# Swapping residues in a minibinder against a Flavobacterium DMP19 protein

A phenylalanine sits one helical turn from a tryptophan, forming an aromatic patch with an aspartate at its edge. This patch belongs to our target, a DMP19 family protein from Flavobacterium (possibly just one domain of it).

Target sequence: MKTEKERIEKIKRHKKTLPYIKKEELLNYNDNTWDLFFLLLSNYYEIMDIETEDDFTDSQRTLIAYNIMYGEITTGGFLELIKNGYGSYIFESIFSETLKKWGATEMAVHINKAKEIYFQNKTELEIVRTCEDLFDMYQQYPEFNVLDNEFFKIMNSESDKIKQYIQQHINEFAIVA

Starting binder, 65 residues: MLTREEHRKKRKEKAKEYIEEALEEYVGDYSPEEREEIRKEAKKAAKKAMNMFMLTYLVKKIINK

This is the structural model for those sequences.
């Protein structure tokens, strides 16, 4: 009884979180990777005013998480991501497994490398992020420099793989009318 | 961890700063009317942005179109 009710409510929530996007609008954004991502993500952000992130599907949440991770790492590296409190959000979810299923395999492997180091040092990282600046964190955890550099090498090609998956599975991300 | 409302407020403040800086650097040849129209369009796009990465991307697309 409770499990069936929870299943029905989950289906209702997922129907509310898939935005309607006109075919003409999609075609205007489809060719450029981040144009496509931000067409989708801007619609998700408007939905978040009414629904919570938990109401999104795994595909929608993975794209949201990718934007957050990409933005944090391109701003200040993996330790920026951790300093701003996104460590559990990125490393304690199905995020990397979903990226692997989408074909962004090198990114998934790379996130798992960062995840291992995060977990090995989680207690200290979650303390120091509240009281130390980014420069000092990199002095204490210099292995993240290597992880950052590898991310920068693969980020464009892996983002294009994500675009290709979305293009081939657009119904997981939006209702195209 | 900031609440959703606190994140929105913080992002609004940074968006205003970024939009004015970008207008100053990238659109120096626009008329006052064009600048105001671009400012309105940029503010509208910024309300749809989840983070500063997304916000700066969307604002740059508007200013450099």
């Amino acid at each position: 009884m409770k499990t069936e009710k929870e299943r029905i409510e989950k289906i209702k929530r997922h129907k509310k979180t898939l935005p309607y996007i006109k075919k003409e609008e999609l075609l205007n954004y489809n060719d450029n990777t981040w144009d496509l991502f931000f067409l989708l993500l801007s619609n998700y952000y408007e939905i978040m005013d009414i629904e919570t992130e938990d109401d999104f599907t795994d595909s929608q949440r993975t794209l949201i998480a990718y934007n957050i991770m990409y933005g944090e790492i391109t701003t200040g590296g993996f330790l920026e991501l951790i300093k701003n409190g996104y460590g559990s959000y990125i490393f304690e979810s199905i995020f990397s497994e979903t990226l692997k299923k989408w074909g962004a395999t090198e990114m998934a492997v790379h996130i798992n490398k960062a995840k291992e180091i995060y977990f090995q040092n989680k207690t200290e990282l979650e303390i120091v992020r509240t009281c130390e600046d980014l420069f000092d964190m990199y002095q204490q955890y210099p292995e993240f420099n290597v992880l950052d550099n590898e991310f920068f090498k693969i980020m464009n090609s892996e983002s294009d793989k994500i675009k290709q998956y979305i293009q081939q599975h657009i119904n997981e991300f939006a209702i195209v009318a | 961890m900031l609440t959703r409302e606190e994140h929105r407020k913080k992002r609004k403040e940074k968006a205003k700063e970024y939009i004015e800086e970008a207008l100053e650097e990238y659109v120096g040849d626009y008329s006052p009317e064009e600048r105001e129209e671009i400012r309105k369009e940029a503010k509208k796009a910024a309300k749809k942005a989840m983070n500063m990465f997304m916000l700066t991307y969307l604002v740059k697309k508007i200013i450099n179109k």

All structures and binding effects here come from a prediction model, not from lab experiments.

The binder's third helix lies across target W34 and F38, while its first two helices reach target Y45, E46 and D49. Every swap is in the binder, and each variant is built on and compared with the baseline, meaning the best design so far.

## K48R and F53N

Binder K48, in helix 2, rests on target S42 and forms a salt bridge with E46. Binder F53, in helix 3, packs against target W34, F38, Y70 and G71. Against the baseline, the pair likely loses heavily on binding. No reliable pose emerges. Replacing a ring with a small polar amide in an aromatic pocket is the natural suspect, though this variant can't separate the swaps.

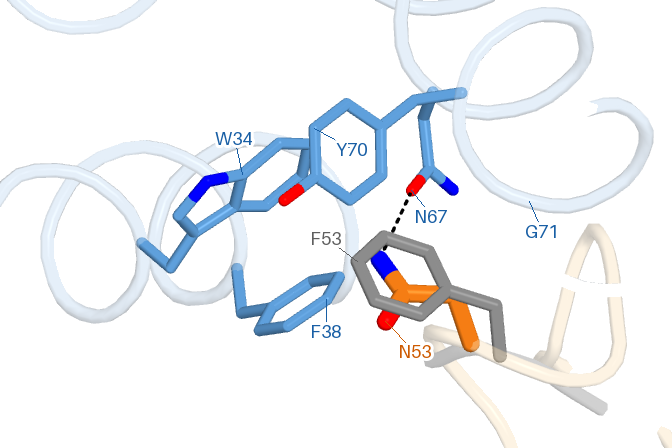
F53N near target W34, F38, Y70 and G71, with the old side chain gray, the new one orange and target residues blue. Throughout, dashed lines are the polar contacts of just the one model drawn; the text counts only contacts that most of the models share.

## K48R and M50G

K48R, beside target S42 and E46, now comes with a swap at loop residue M50, which contacts target L41, Y44, Y45, M48 and I64. Together they are a predicted improvement for binding, and become the baseline.

R48 keeps the salt bridge, while G50 only grazes Y45. Binder M54 gains contact with Y45, and binder R4 now pairs with target E53. Glycine may let the loop settle better, though neither swap is tested alone. Since R48 is tolerated here, F53N looks more responsible for the earlier loss.

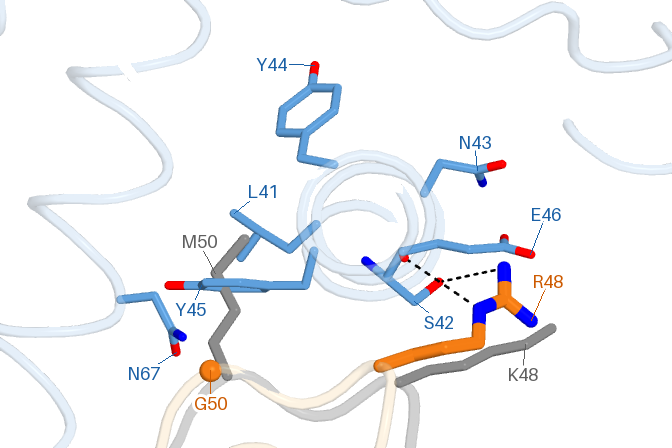
K48R and M50G near target L41, S42, Y44, Y45 and E46.

## G28K

Binder G28 sits in a loop with no lasting target contact. With lysine there, predicted binding holds about level. K28 finds no partner either, as you'd expect this far from the interface, and the baseline stays.

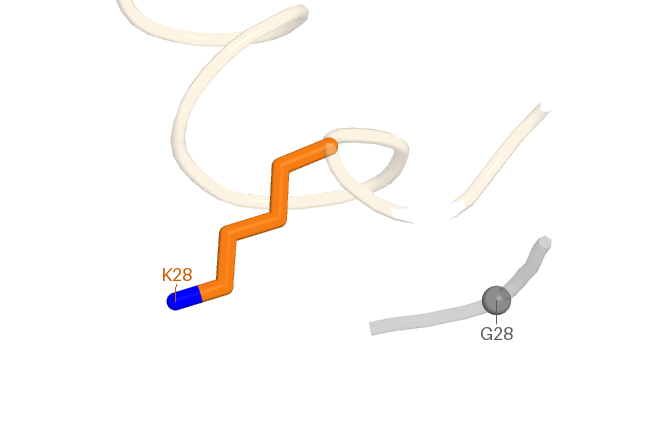
G28K, with the old binder laid onto the new pose and no target residue close enough to draw.

## Y57H

Binder Y57, in helix 3, hydrogen-bonds to target N32 and D35 and packs on W34 and F38. In the Y57H variant, the modelled hold on the target is weaker. Histidine keeps D35 and F38 but loses N32 and W34, probably because it is too short to span them all. Tyrosine stays.

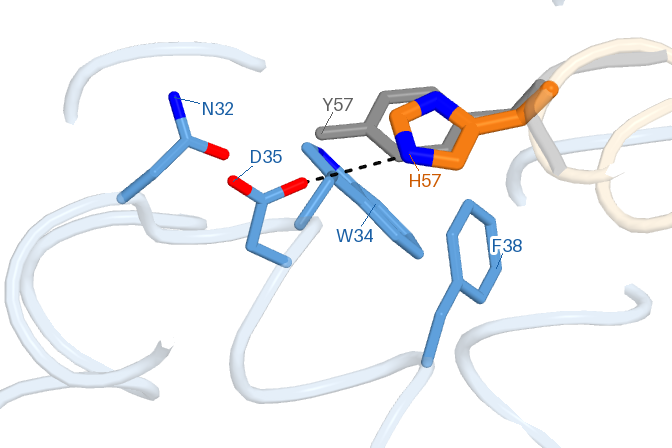
Y57H beside target N32, W34, D35 and F38.

## R4E

Binder R4, in helix 1, makes a salt bridge with target E53. Against the baseline, R4E likely ties on binding. E4 has no stable contact, so the bridge seems to be worth little, as is common for exposed charge pairs. The swap isn't kept.

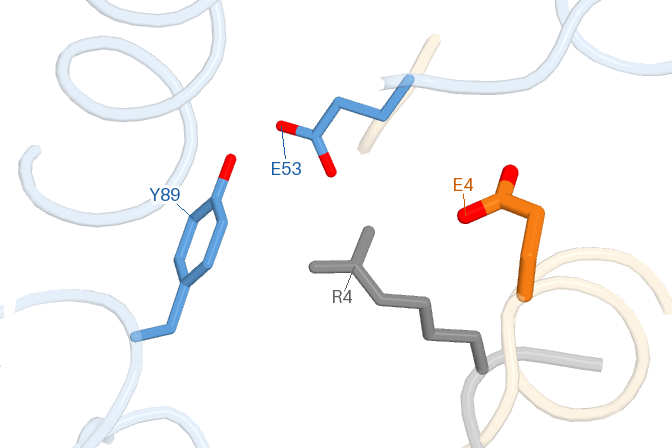
R4E near target E53 and Y89.

## M1F

M1, at the binder's N-terminus, just brushes target R129. M1F comes out as a roughly neutral change for predicted binding. The ring finds nothing to settle on, so its extra hydrophobic surface presumably goes unused. M1 remains.

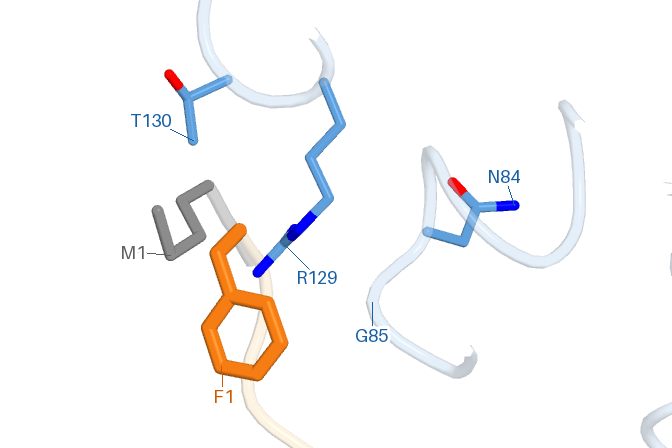
M1F near target N84, G85, R129 and T130.

## M54F

Binder M54, in helix 3, nestles among target F38, L41, S42 and Y45. With phenylalanine, predicted binding worsens sharply, and the model can't place the binder with confidence. My guess is that flexible methionine fits a space that a rigid ring cannot. The swap is dropped.

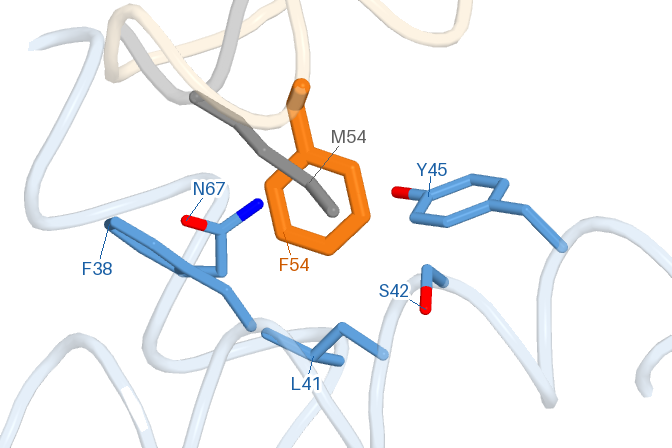
M54F among target F38, L41, S42, Y45 and N67.

## M1Q and Y57W

Binder M1 lightly touches target R129, and Y57 spans target N32, W34, D35 and F38. With both swapped, the computed hold is much weaker, so neither change is kept.

Q1 still brushes R129. W57 hydrogen-bonds to D35 and packs on Y29 and F38, but loses N32 and W34. Since position 1 has already tolerated a swap, the bulky indole is the likelier cause.

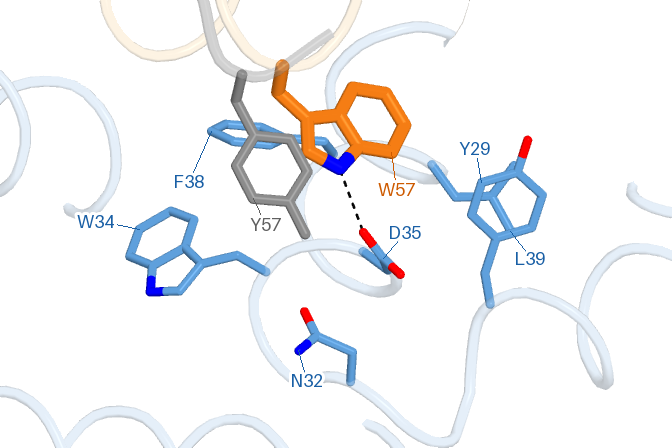
Y57W near target Y29, N32, W34, D35 and F38.

## R4Q and F53Y

Binder R4 pairs with target E53, and binder F53 fills the pocket of target W34, F38, Y70 and G71. This variant likely loses to the baseline by a wide margin, and has no trustworthy pose. R4E made little difference, so I suspect F53Y: the pocket may lack room or a partner for the added hydroxyl.

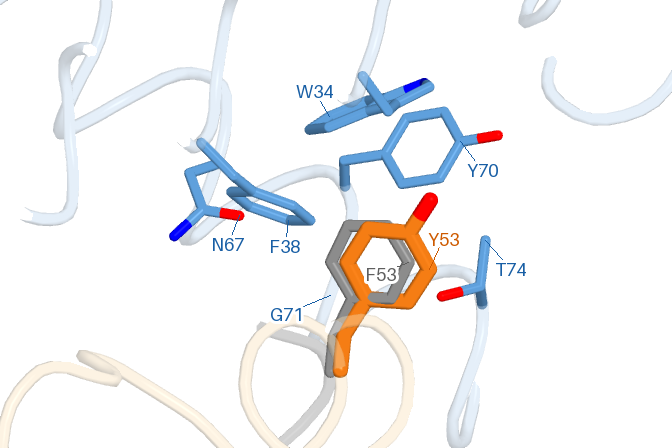
F53Y among target W34, F38, N67, Y70, G71 and T74.

## Y57F

This swap removes the hydroxyl from binder Y57, whose hydrogen bonds go to target N32 and D35. It is a predicted setback for binding. F57 still packs on W34 and F38 but loses the hydrogen bonds, which suggests that ring packing is only part of tyrosine's job. The baseline stands.

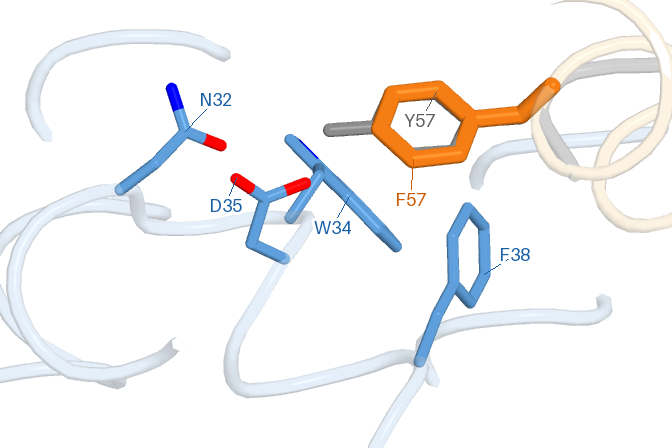
Y57F beside target N32, W34, D35 and F38.

## H7Y and G50E

Binder H7, in helix 1, makes glancing contact with target N84 and Y86, as loop residue G50 does with Y45. With these swaps, modelled binding worsens a lot, and both are discarded.

Y7 packs on Y86 and E50 on Y45. Binder R4 leaves target E53 and joins binder R8 in pairing with target D49. These contacts don't explain the loss, though glutamate may sit poorly near the acidic E46 and D49.

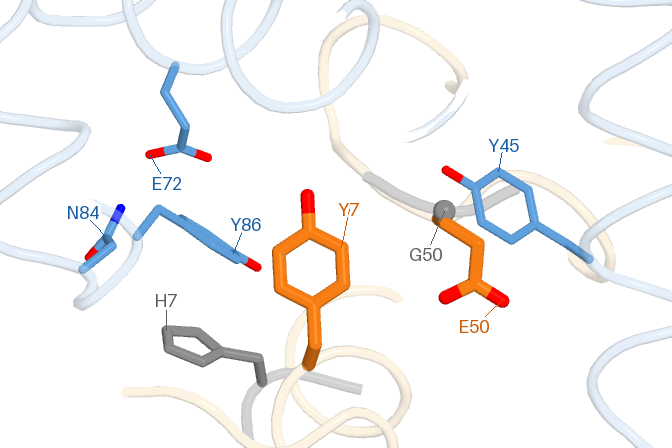
H7Y and G50E near target Y45, E72, N84 and Y86.

## M54E and Y57F

Both positions are in helix 3, with M54 against target F38, L41, S42 and Y45, and Y57 across N32, W34, D35 and F38. The expected hold is far weaker, with no dependable pose. Y57F alone costs less, so M54E appears to add damage, plausibly by burying a charge among nonpolar side chains. The baseline is unchanged.

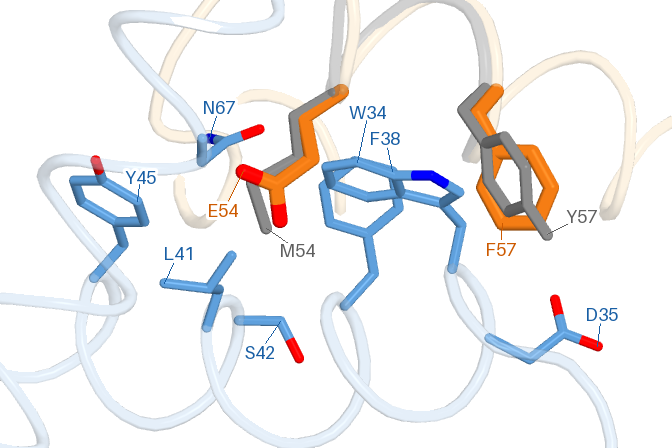
Y57F and M54E laid onto the earlier pose, near target W34, D35, F38, L41, S42 and Y45.

## R4V and E5I

In helix 1, R4 pairs with target E53, while E5 has no consistent partner. Against the baseline, this variant likely wins on binding, and both swaps carry forward.

V4 packs on target I68 and Y89, and I5 on target M48, D49 and I50. Binder M1 now reaches target M48 and E53, and binder T3 meets Y86. Nonpolar side chains seem to seat the helix on a second hydrophobic patch, though I can't split the credit between them.

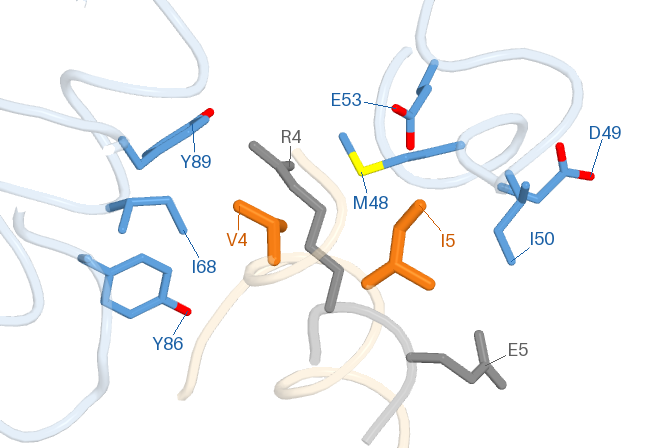
R4V and E5I, with the old binder laid onto the new pose, near target M48, D49, I50, I68 and Y89.

## Y57R

Binder Y57 still covers target W34 and F38 and bonds to N32 and D35. Arginine here is a major setback for predicted binding, so tyrosine stays.

R57 keeps only F38, forming no salt bridge with D35. Binder F53 picks up target N67, but M1, T3 and V4 lose contacts. A flexible, charged chain apparently can't replace the ring and its hydroxyl.

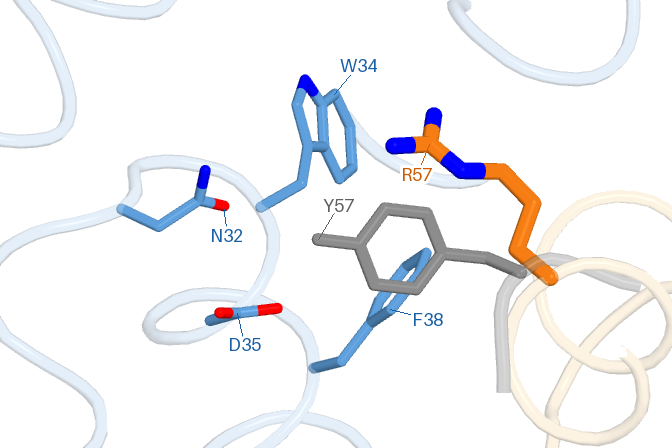
Y57R beside target N32, W34, D35 and F38.

## R48W

In the current baseline, binder R48 lies on target S42, hydrogen-bonds to N43 and makes a salt bridge with E46. With tryptophan, computed binding worsens severely, leaving no credible pose. A bulky neutral ring can't pair with E46 and may crowd this polar spot. R48 is retained.

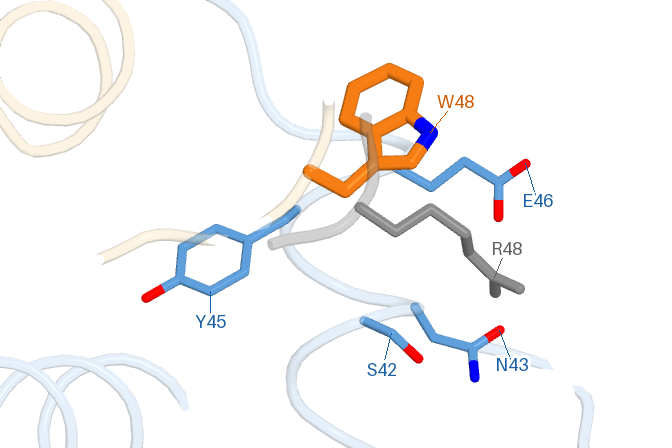
R48W near target S42, N43, Y45 and E46.

## H7L

Binder H7 now packs on target N84 and Y86 and hydrogen-bonds to the N84 backbone. In the H7L variant, the predicted hold is weaker. Leucine can't make that bond and only skims Y86, while binder M1 and T3 lose contacts. Histidine may help position the start of helix 1, and it stays.

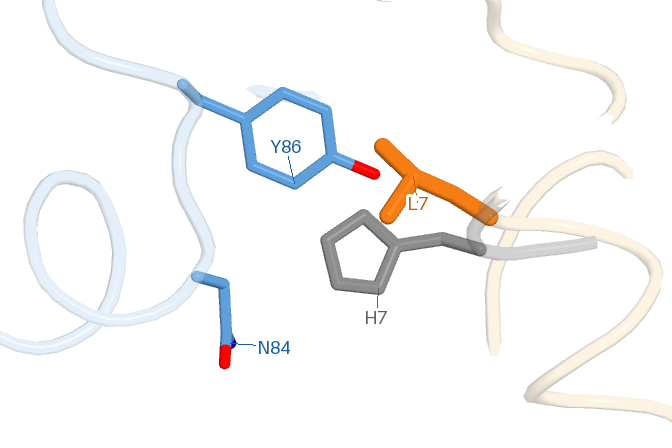
H7L beside target N84 and Y86.

## L2K

Binder L2, at the start of helix 1, makes slight contact with target E53. Against the baseline, L2K likely wins on binding and is kept.

K2 packs on E53. Binder M1 gains target F56, binder N51 gains a hydrogen bond to N67, and R48 loses its bond to N43. Lysine plausibly suits this acidic neighborhood, although no salt bridge appears.

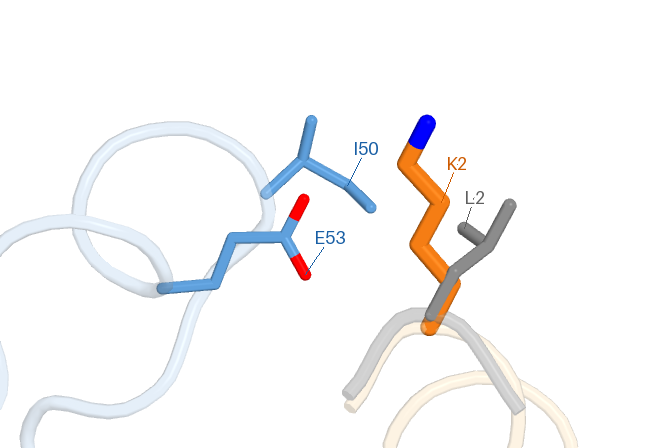
L2K near target I50 and E53.

## What this target wants from a binder

The best design carries L2K, R4V, E5I, K48R and M50G. It has a confidently modelled interface and is predicted to bind far better than the start.

Final sequence: MKTVIEHRKKRKEKAKEYIEEALEEYVGDYSPEEREEIRKEAKKAAKRAGNMFMLTYLVKKIINK

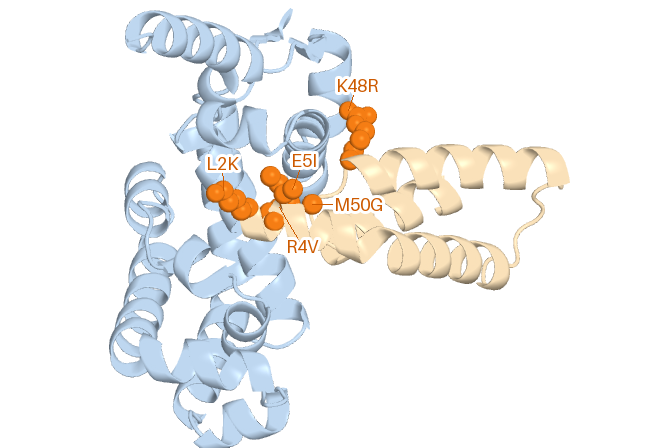
The final complex, with the target pale blue, the binder pale orange and side chains that differ from the start as orange spheres.

On helix 3, the predictions favor phenylalanine at 53 in the target's aromatic pocket, flexible methionine at 54, and tyrosine at 57, whose ring packs on W34 and F38 while its hydroxyl reaches N32 and D35. Binder L58 on target F38 and binder K61 on D35 complete this face, though neither was varied.

On helix 1, they favor branched nonpolar residues at 4 and 5, facing target I68, Y89, M48 and I50, along with lysine at 2 by target E53 and histidine at 7 by the N84 backbone. Near target Y45 and E46, they favor a positive charge at binder 48 and glycine at 50, with the caveat that R48 and G50 arrived together.

The predictions argue against a bulky ring at 48 or 54 and any of the tested replacements for Y57. On evidence from paired swaps only, also avoid polar groups at 53 and acids at 50 or 54. The swaps tried at 1 and 28 offer no predicted gain.